# A nanobody against a Bacteroidota ribosomal subunit interface protein

The target is a ribosomal subunit interface protein from Bacteroidota.

Target sequence: MPETKFHIELSIKTTHDFECYGKFMLGCIRKFANSLFQKMKGNKKVDDQTILKLEFVETRNDLPVNVQVISCSLEQLAENCRTVTKEIFKFYNLEKS

Starting nanobody, numbered sequentially along the chain: EVQLQASGGGLVQAGGSLRLSCAASRSIAGSYYMGWYRQAPGKQRELVASIISFSRKAYPDSVKGRFAISRDNAENTVYLQMNSLKPEDTAVYYCNTFLAGGGSFWGQGTQVTVSS

Structure prediction before any mutation:
């Protein structure tokens, strides 16, 4: 069976393009991954002024079959990282058990 | 609603090339993800190329180095260049996109047949 997984990538604009500098592995449960990404703070508009973006990636056998994106400020990134960490801990250590 | 039309398929000898086109009924400039898939008889549909934004491309090992995806927002078209074709590339090829709001849109496929 195809292996479906989810992650969130942090990309930062360096020279002329974005480079990935961080990744949160979310596991394989679509409902959890989708609900987590919906809690991220940011703007769905990504343009030439965007410096930070978060990409929500669905993979199948390690290939990206869907990617959604938001841009965010440094303050929003800090809040988003706190949210991701807290929700992963809660789901996989408290609710799933 | 976006309608996608895949074309450019046909019969080709092994080692040959084809260029598939996927024309959209309206602007795809806002689509962040575009993909090409194929499905051979009795097999599951598989990804053969994806493009994220305008630059990040991904391919499975079975077609890497032989297939190339590109997009042209001015023509509302996504392309798949297929080189060094093999009989195992024989399949119906589909394109898809996702728009803001998470909707997935698929076109009708185009048949590619590679003879030995």
């Amino acid at each position: 069976m195809p292996e479906t997984k989810f992650h969130i990538e942090l990309s930062i604009k360096t020279t002329h393009d974005f480079e990935c500098y961080g990744k949160f592995m979310l596991g394989c449960i679509r409902k959890f991954a989708n609900s987590l990404f919906q809690k991220m703070k940011g703007n769905k508009k990504v343009d030439d002024q965007t410096i930070l973006k978060l990409e929500f990636v669905e993979t199948r056998n390690d290939l990206p079959v869907n990617v959604q994106v938001i841009s965010c400020s440094l303050e929003q990134l800090a809040e988003n990282c706190r949210t991701v960490t807290k929700e992963i801990f809660k789901f996989y250590n408290l609710e799933k058990s | 609603e976006v309608q996608l039309q895949a074309s450019g398929g046909g019969l080709v000898q092994a080692g040959g090339s084809l260029r598939l086109s996927c024309a959209a009924s309206r602007s795809i400039a806002g689509s962040y993800y575009m993909g090409w898939y194929r499905q051979a008889p009795g097999k599951q549909r598989e990804l053969v190329a994806s493009i994220i934004s305008f630059s990040r491309k991904a391919y499975p090992d079975s077609v890497k180095g032989r297939f190339a995806i590109s997009r042209d927002n001015a023509e509302n078209t996504v392309y798949l260049q297929m080189n060094s074709l093999k009989p195992e590339d024989t399949a119906v090829y589909y394109c898809n996109t996702f728009l803001a709001g998470g909707g997935s849109f698929w076109g009708q496929g185009t048949q590619v047949t590679v003879s030995s």

All structures here are predictions, and every effect on binding is computed from them rather than measured.

## 1. Y32N, S50V and R56Y

Together, Y32N in CDR1 and S50V and R56Y in CDR2 are predicted to destabilize the complex severely. In the starting nanobody, Y32 hydrogen-bonds to target K53 and E55 and lies against E55, V67 and V69. Binder R56 forms salt bridges with target E9 and E55, while S50 only grazes target P64. The variant has no reliable pose, so lost charge pairing is only a possible cause. The starting design remains the incumbent, the best so far and the parent of the next variant.

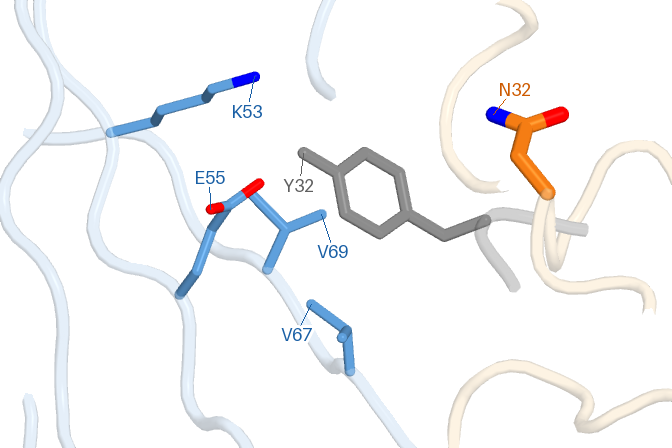
Y32N laid onto the earlier pose, with the old side chain gray, the new one orange, and target K53, E55, V67 and V69 blue. Each close-up shows one of several predicted models, with close polar atoms joined by dashes; the description keeps to bonds found in a majority of the models.

## 2. R56F and Y59E

The CDR2 pair R56F and Y59E scores far below the incumbent. Phenylalanine cannot replace arginine's salt bridges to the target glutamates, whereas binder Y59 has only a glancing contact with target L63 to lose. This casts suspicion on R56F, although the model cannot place the variant with confidence.

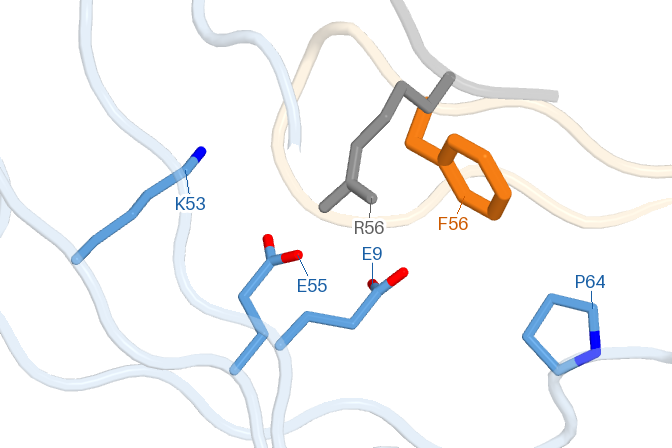
R56F superimposed on the earlier pose, near target E9, K53, E55 and P64.

## 3. Y32Q and Y59H

With Y32Q and Y59H, the nanobody is less likely to bind, by the model. Glutamine can form hydrogen bonds but lacks the ring that covers target V67 and V69. The new pose is uncertain, and the cost cannot be divided between the mutations.

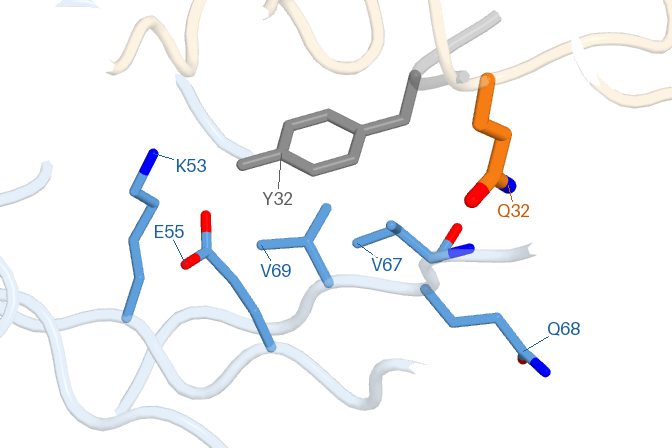
Y32Q beside target K53, E55, V67, Q68 and V69.

## 4. Y33E and R56K

The calculation strongly disfavors Y33E with R56K. In CDR1, Y33 hydrogen-bonds to the backbone of target P64 and rests on P64, V65 and N66, a partly nonpolar stretch where burying a carboxylate should be costly. Lysine keeps the charge at binder position 56 but lacks arginine's branched set of hydrogen-bond donors. No dependable pose emerges to test either explanation.

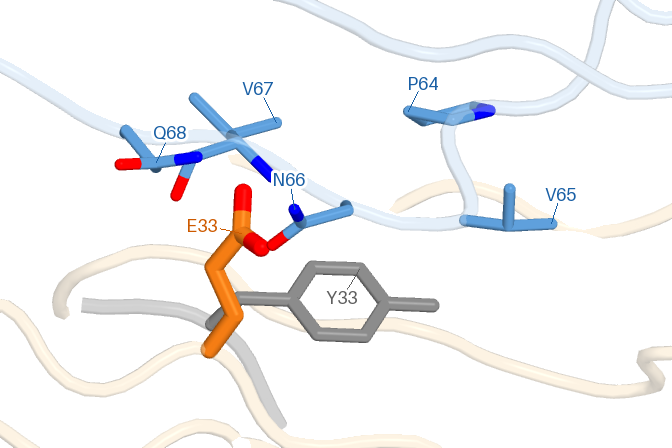
Y33E laid onto the earlier pose, along target residues P64 to Q68.

## 5. Y32E, Y33K and F98L

Combining Y32E, Y33K and F98L is predicted to diminish binding greatly. Both CDR1 tyrosines give way to charged residues, and CDR3 loses the ring that lies against target N66. Removing so much aromatic surface may be why the model finds no convincing arrangement.

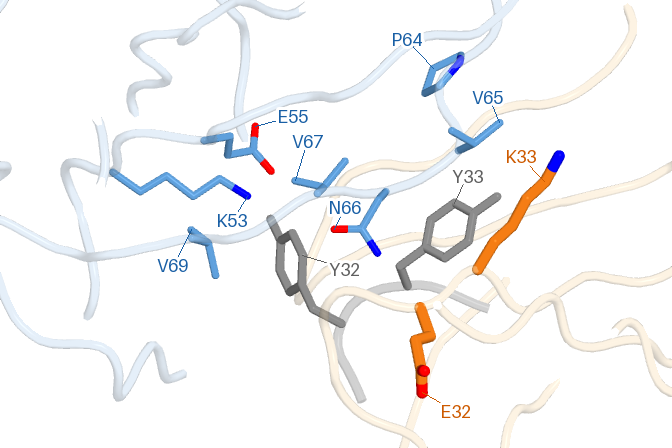
Y33K and Y32E with target K53, E55, P64 to V67, and V69.

## 6. I52L and R56L

The variant carrying I52L and R56L is much less likely to bind, by the model. In CDR2, I52 contacts target P64 and V67. Leucine preserves its hydrophobicity with different branching, but at binder position 56 it removes a charge. The latter is the larger chemical change, though the unresolved pose leaves either open to blame.

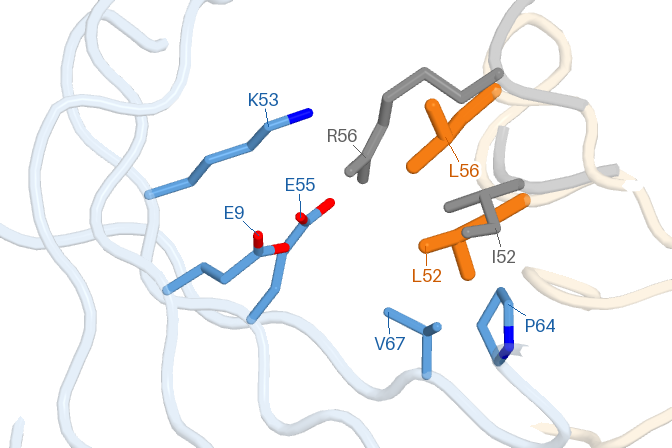
I52L and R56L overlaid on the earlier pose, with target E9, K53, E55, P64 and V67.

## 7. I52V, R56K and Y59H

I52V, R56K and Y59H together score far below the incumbent. Valine offers less surface to target P64 and V67, and lysine may span target E9 and E55 less readily than arginine. No trustworthy pose results, so a positive charge at binder position 56 is evidently not enough in this combination.

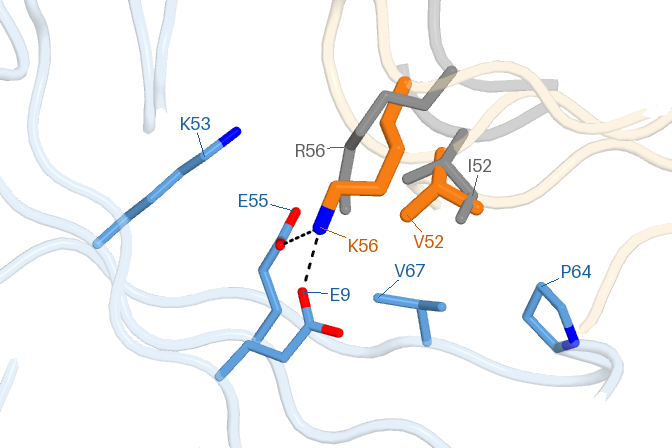
R56K and I52V among target E9, K53, E55, P64 and V67.

## 8. Y32L and R56V

A large destabilization is predicted for Y32L with R56V. These aliphatic side chains can supply neither tyrosine's hydrogen bonds nor arginine's salt bridges. Target E55 would lose both partners, which plausibly accounts for the lack of a well-defined pose.

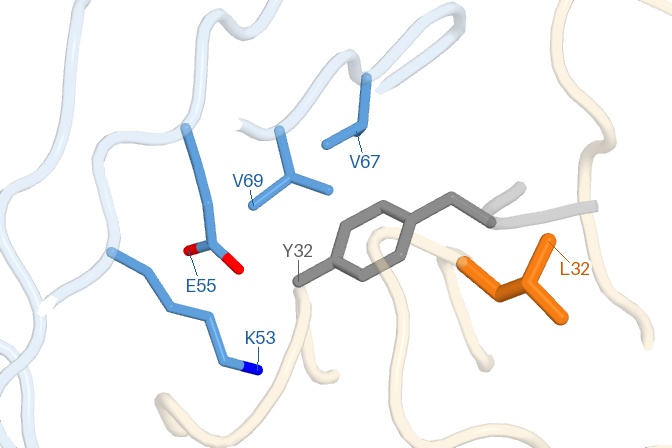
Y32L beside target K53, E55, V67 and V69.

## 9. S50A, F54S and S55K

The CDR2 mutations S50A, F54S and S55K are predicted to stabilize the complex. Binder S55 has no lasting target contact, but the longer lysine lies against target loop residue D17 and forms a salt bridge with it. Binder A50 still only brushes target P64, and neither residue at binder position 54 makes steady contact. The ion pair is the visible gain, although its effect is not isolated. All three mutations pass into the new incumbent.

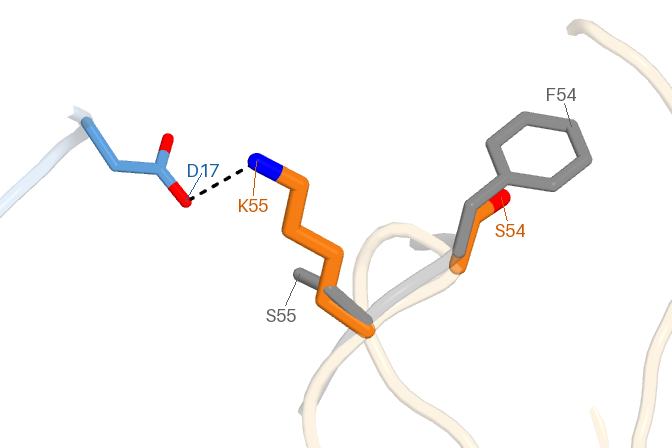
S55K and F54S with target D17.

## 10. Y33R, R56Y and A58F

Y33R, R56Y and A58F are heavily disfavored by the calculation. In the incumbent, Y33 covers target P64 through V67, R56 pairs with target E55, and A58 sits against target P64. The variant cannot be placed reliably. A charge on the nonpolar patch, a missing salt bridge and crowding at the proline could each contribute.

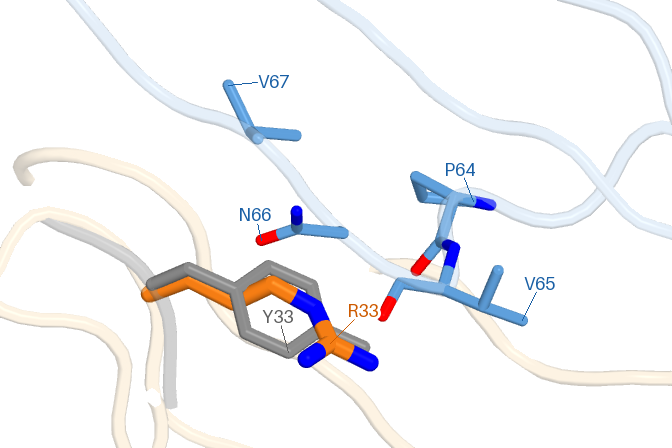
Y33R laid onto the earlier pose, along target P64, V65, N66 and V67.

## 11. Y59H, F98M and G102Y

Y59H with the CDR3 mutations F98M and G102Y scores far below the incumbent. Binder M98 keeps the contact with target N66 and adds V67, H59 stays marginal, and Y102 finds no steady partner, so local contacts do not explain the drop. Elsewhere, binder Y32 loses its hydrogen bonds to target K53 and E55 and its packing against E55. A new bond from binder S53 to target E55 apparently does not compensate.

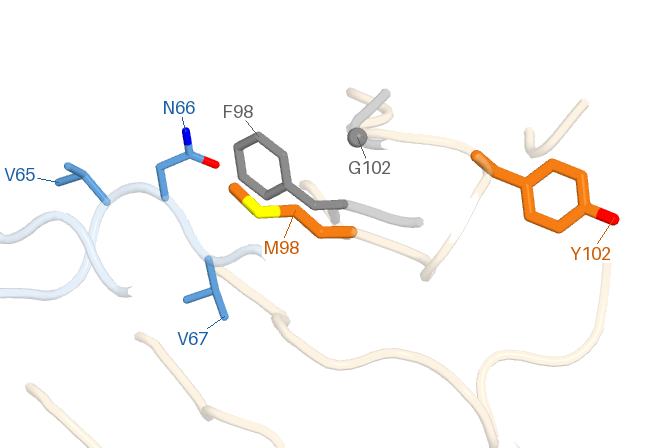
F98M and G102Y with target V65, N66 and V67, the old binder laid onto the new pose.

## 12. S31A and F98Q

S31A with F98Q is predicted to boost binding. Where phenylalanine simply leans on target N66, glutamine keeps that contact and hydrogen-bonds to N66 and to the backbone of target V65 and V67. An amide, being both donor and acceptor, suits the exposed peptide groups of a strand. Binder Y33 gives up its contact with target N66, and A31 in CDR1, like the serine before it, has no steady partner. F98Q is thus the likelier contributor, but the pair is tested together and both join the incumbent.

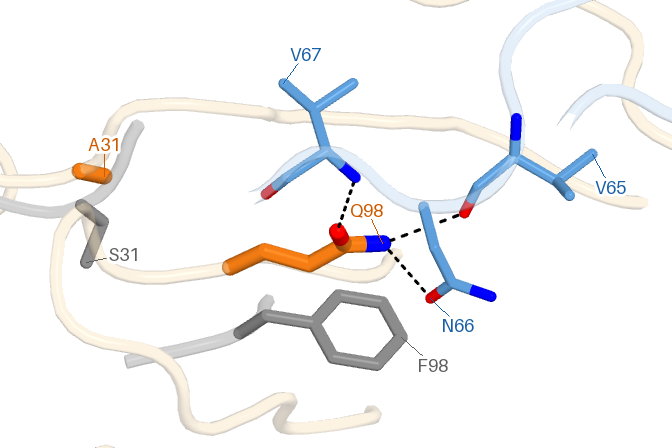
F98Q and S31A with target V65, N66 and V67.

## 13. Y32R and Y33E

By the model, Y32R and Y33E make binding far less likely. The tyrosines they replace cover target P64, V65, V67 and V69, and arginine could also be repelled by target K53. As in variant 5, a charged pair here yields no credible pose, suggesting that the patch prefers neutral partners.

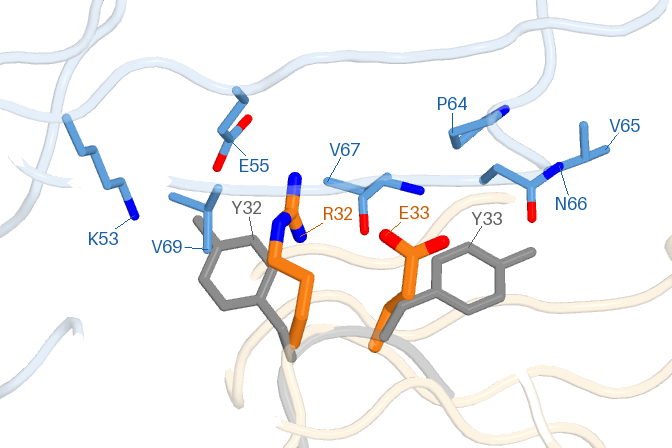
Y32R and Y33E superimposed on the earlier pose, with target K53, E55, P64 to V67, and V69.

## 14. Y33R and I52N

Y33R and I52N are predicted to diminish binding sharply. Binder Y33 and I52 both press against target P64 and V67. Polar replacements would have to shed water for little return on these side chains, a reasonable explanation that the uncertain pose cannot confirm.

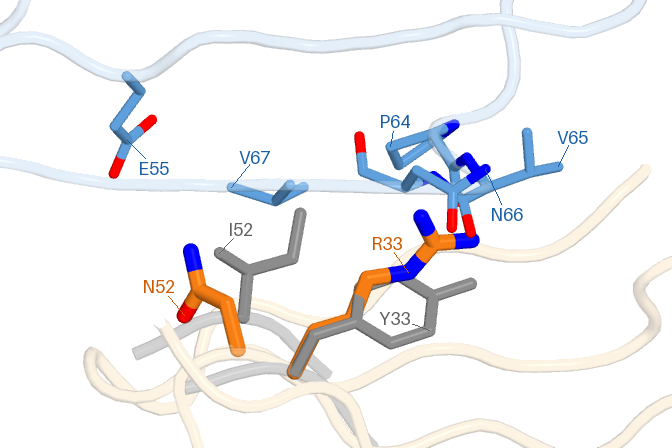
Y33R and I52N overlaid on the earlier pose, with target E55 and P64 to V67.

## 15. Y33R and Q98T

The calculation strongly disfavors Y33R paired with Q98T. Arginine again displaces the ring over target P64, and threonine is probably too short to reproduce glutamine's bonds to target V65, N66 and V67. Like the other variants containing Y33R, this one has no settled pose.

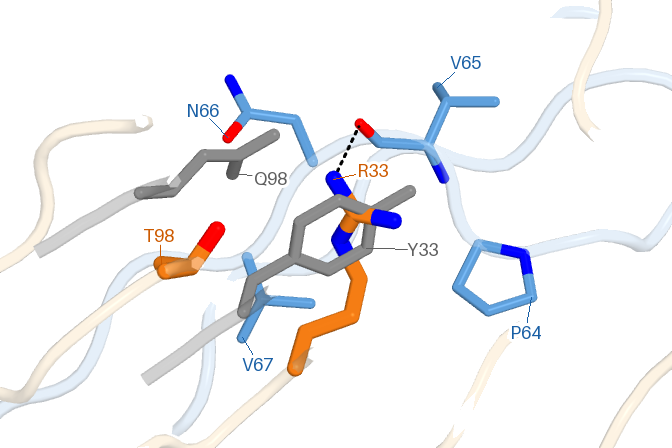
Y33R and Q98T along target P64, V65, N66 and V67.

## 16. Y33L and A58S

The variant with Y33L and A58S scores below the incumbent. Leucine still covers target P64, V65 and V67 but loses the hydrogen bond to the P64 backbone, while serine retains alanine's contact with that proline. The nanobody shifts, and its Y32 loses its bonds to target K53 and E55. New contacts from binder Y32, A50 and S53 to target Q68, P64 and E55, respectively, seem insufficient to compensate. Hydrophobic bulk may do only part of tyrosine's job.

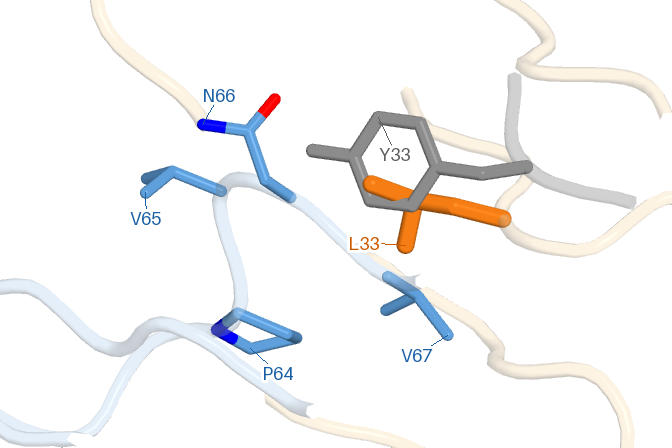
Y33L beside target P64, V65, N66 and V67.

## 17. Y32L and Y33I

Y32L with Y33I is predicted to destabilize the complex greatly. Binder L32 still meets target V67 and V69, and I33 meets target P64 and V65, but the tyrosines' hydrogen bonds vanish. In the shifted pose, binder R56 leaves target E55 and approaches the like charge of target K23, and Q98 loses its bond to the target V65 backbone. Despite new contacts from binder A50 and S53, the disruption appears to reach well beyond CDR1.

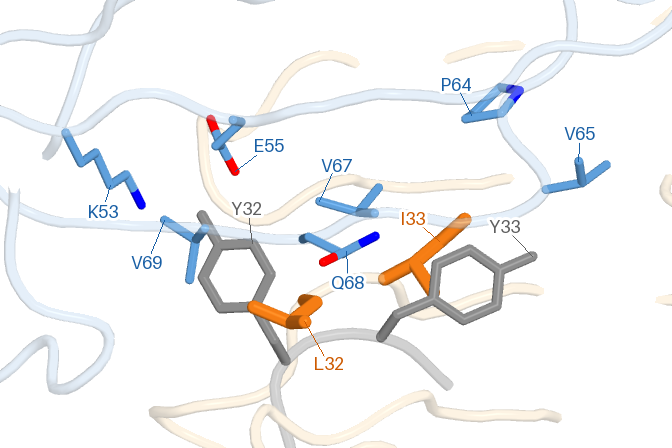
Y32L and Y33I with target K53, E55, P64, V65 and V67 to V69.

## 18. Y32N and K55S

Y32N with K55S is favored by the calculation. Asparagine gives up tyrosine's bonds to target K53 and E55, but hydrogen-bonds to the target V67 backbone and still contacts V67 and V69. Serine, restored at binder position 55, trades the salt bridge to target D17 for a hydrogen bond. Binder R56 loses its pairing with target E55, yet I52 now touches that glutamate, and binder S53 makes backbone hydrogen bonds with target K53 and E55.

Smaller side chains may let CDR2 settle against the strand. Y32N also appears in the strongly disfavored variant 1, so the accompanying residues evidently matter. Both mutations enter the incumbent.

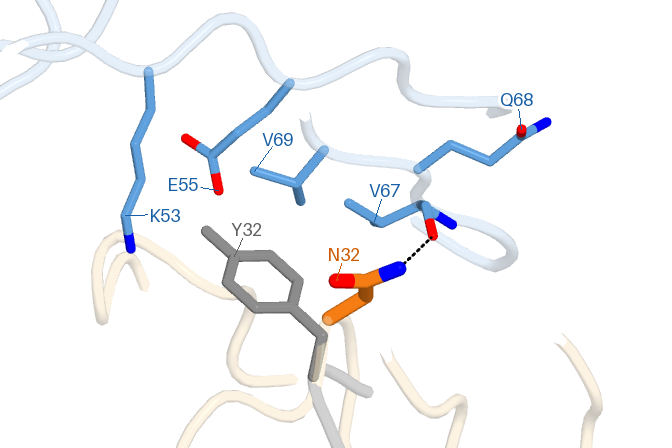
Y32N beside target K53, E55, V67, Q68 and V69.

## 19. S54W and S55H

S54W and S55H are predicted to diminish binding. The incumbent's S54 hydrogen-bonds to target E55 through both backbone and side chain, whereas tryptophan makes no stable contact. Histidine keeps the bond to target D17, lies against D17 and F18, and bonds to the F18 backbone, while binder R56 regains target E55. However, binder N32 and S53 lose their backbone bonds with target V67 and K53, respectively, and I52 parts from target E55. The added bulk seems to cost the close fit along the strands, and the incumbent stands.

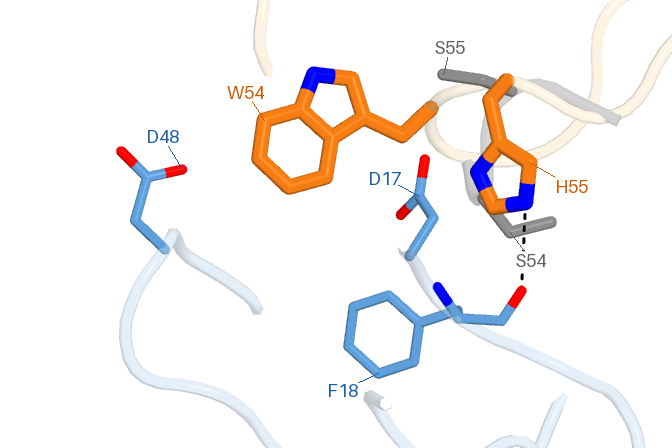
S54W and S55H with target D17, F18 and D48, the old binder laid onto the new pose.

## What the target asks of a binder

The best design is variant 18, which carries S31A, Y32N, S50A, F54S and F98Q. It scores far above the starting nanobody, and its interface is predicted with confidence.

Final sequence: EVQLQASGGGLVQAGGSLRLSCAASRSIAGANYMGWYRQAPGKQRELVAAIISSSRKAYPDSVKGRFAISRDNAENTVYLQMNSLKPEDTAVYYCNTQLAGGGSFWGQGTQVTVSS

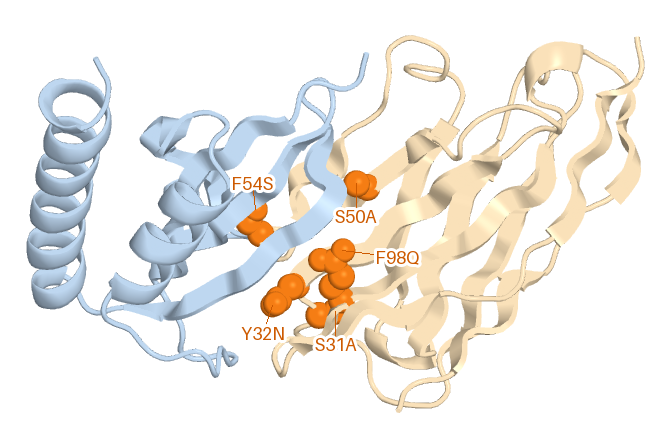
The whole final complex, with the target pale blue, the binder pale orange and side chains that differ from the start as orange spheres.

The predictions favor a binder that covers the nonpolar side chains of the target strand from L63 to V69 while hydrogen-bonding to its backbone. Binder Y33 does both, aided by the neutral amides N32 and Q98. Hydrophobic I52 and small A58 lie against target P64, and framework residues L47 and P60 meet target L63.

On the neighboring charged surface, the model favors small polar residues in CDR2. Binder S53 and S54 engage target K53 and E55, and binder S55 bonds to target D17, although lysine also serves there in an earlier incumbent. Binder R56 supplies a salt bridge to target E9.

The calculations argue against charges at binder positions 32 and 33, aliphatic replacement of both residues, and bulky side chains at 54 and 55 together. Every variant that replaces Y33 or R56 is disfavored. Because no mutation is tested alone, these preferences hold most securely in the combinations described.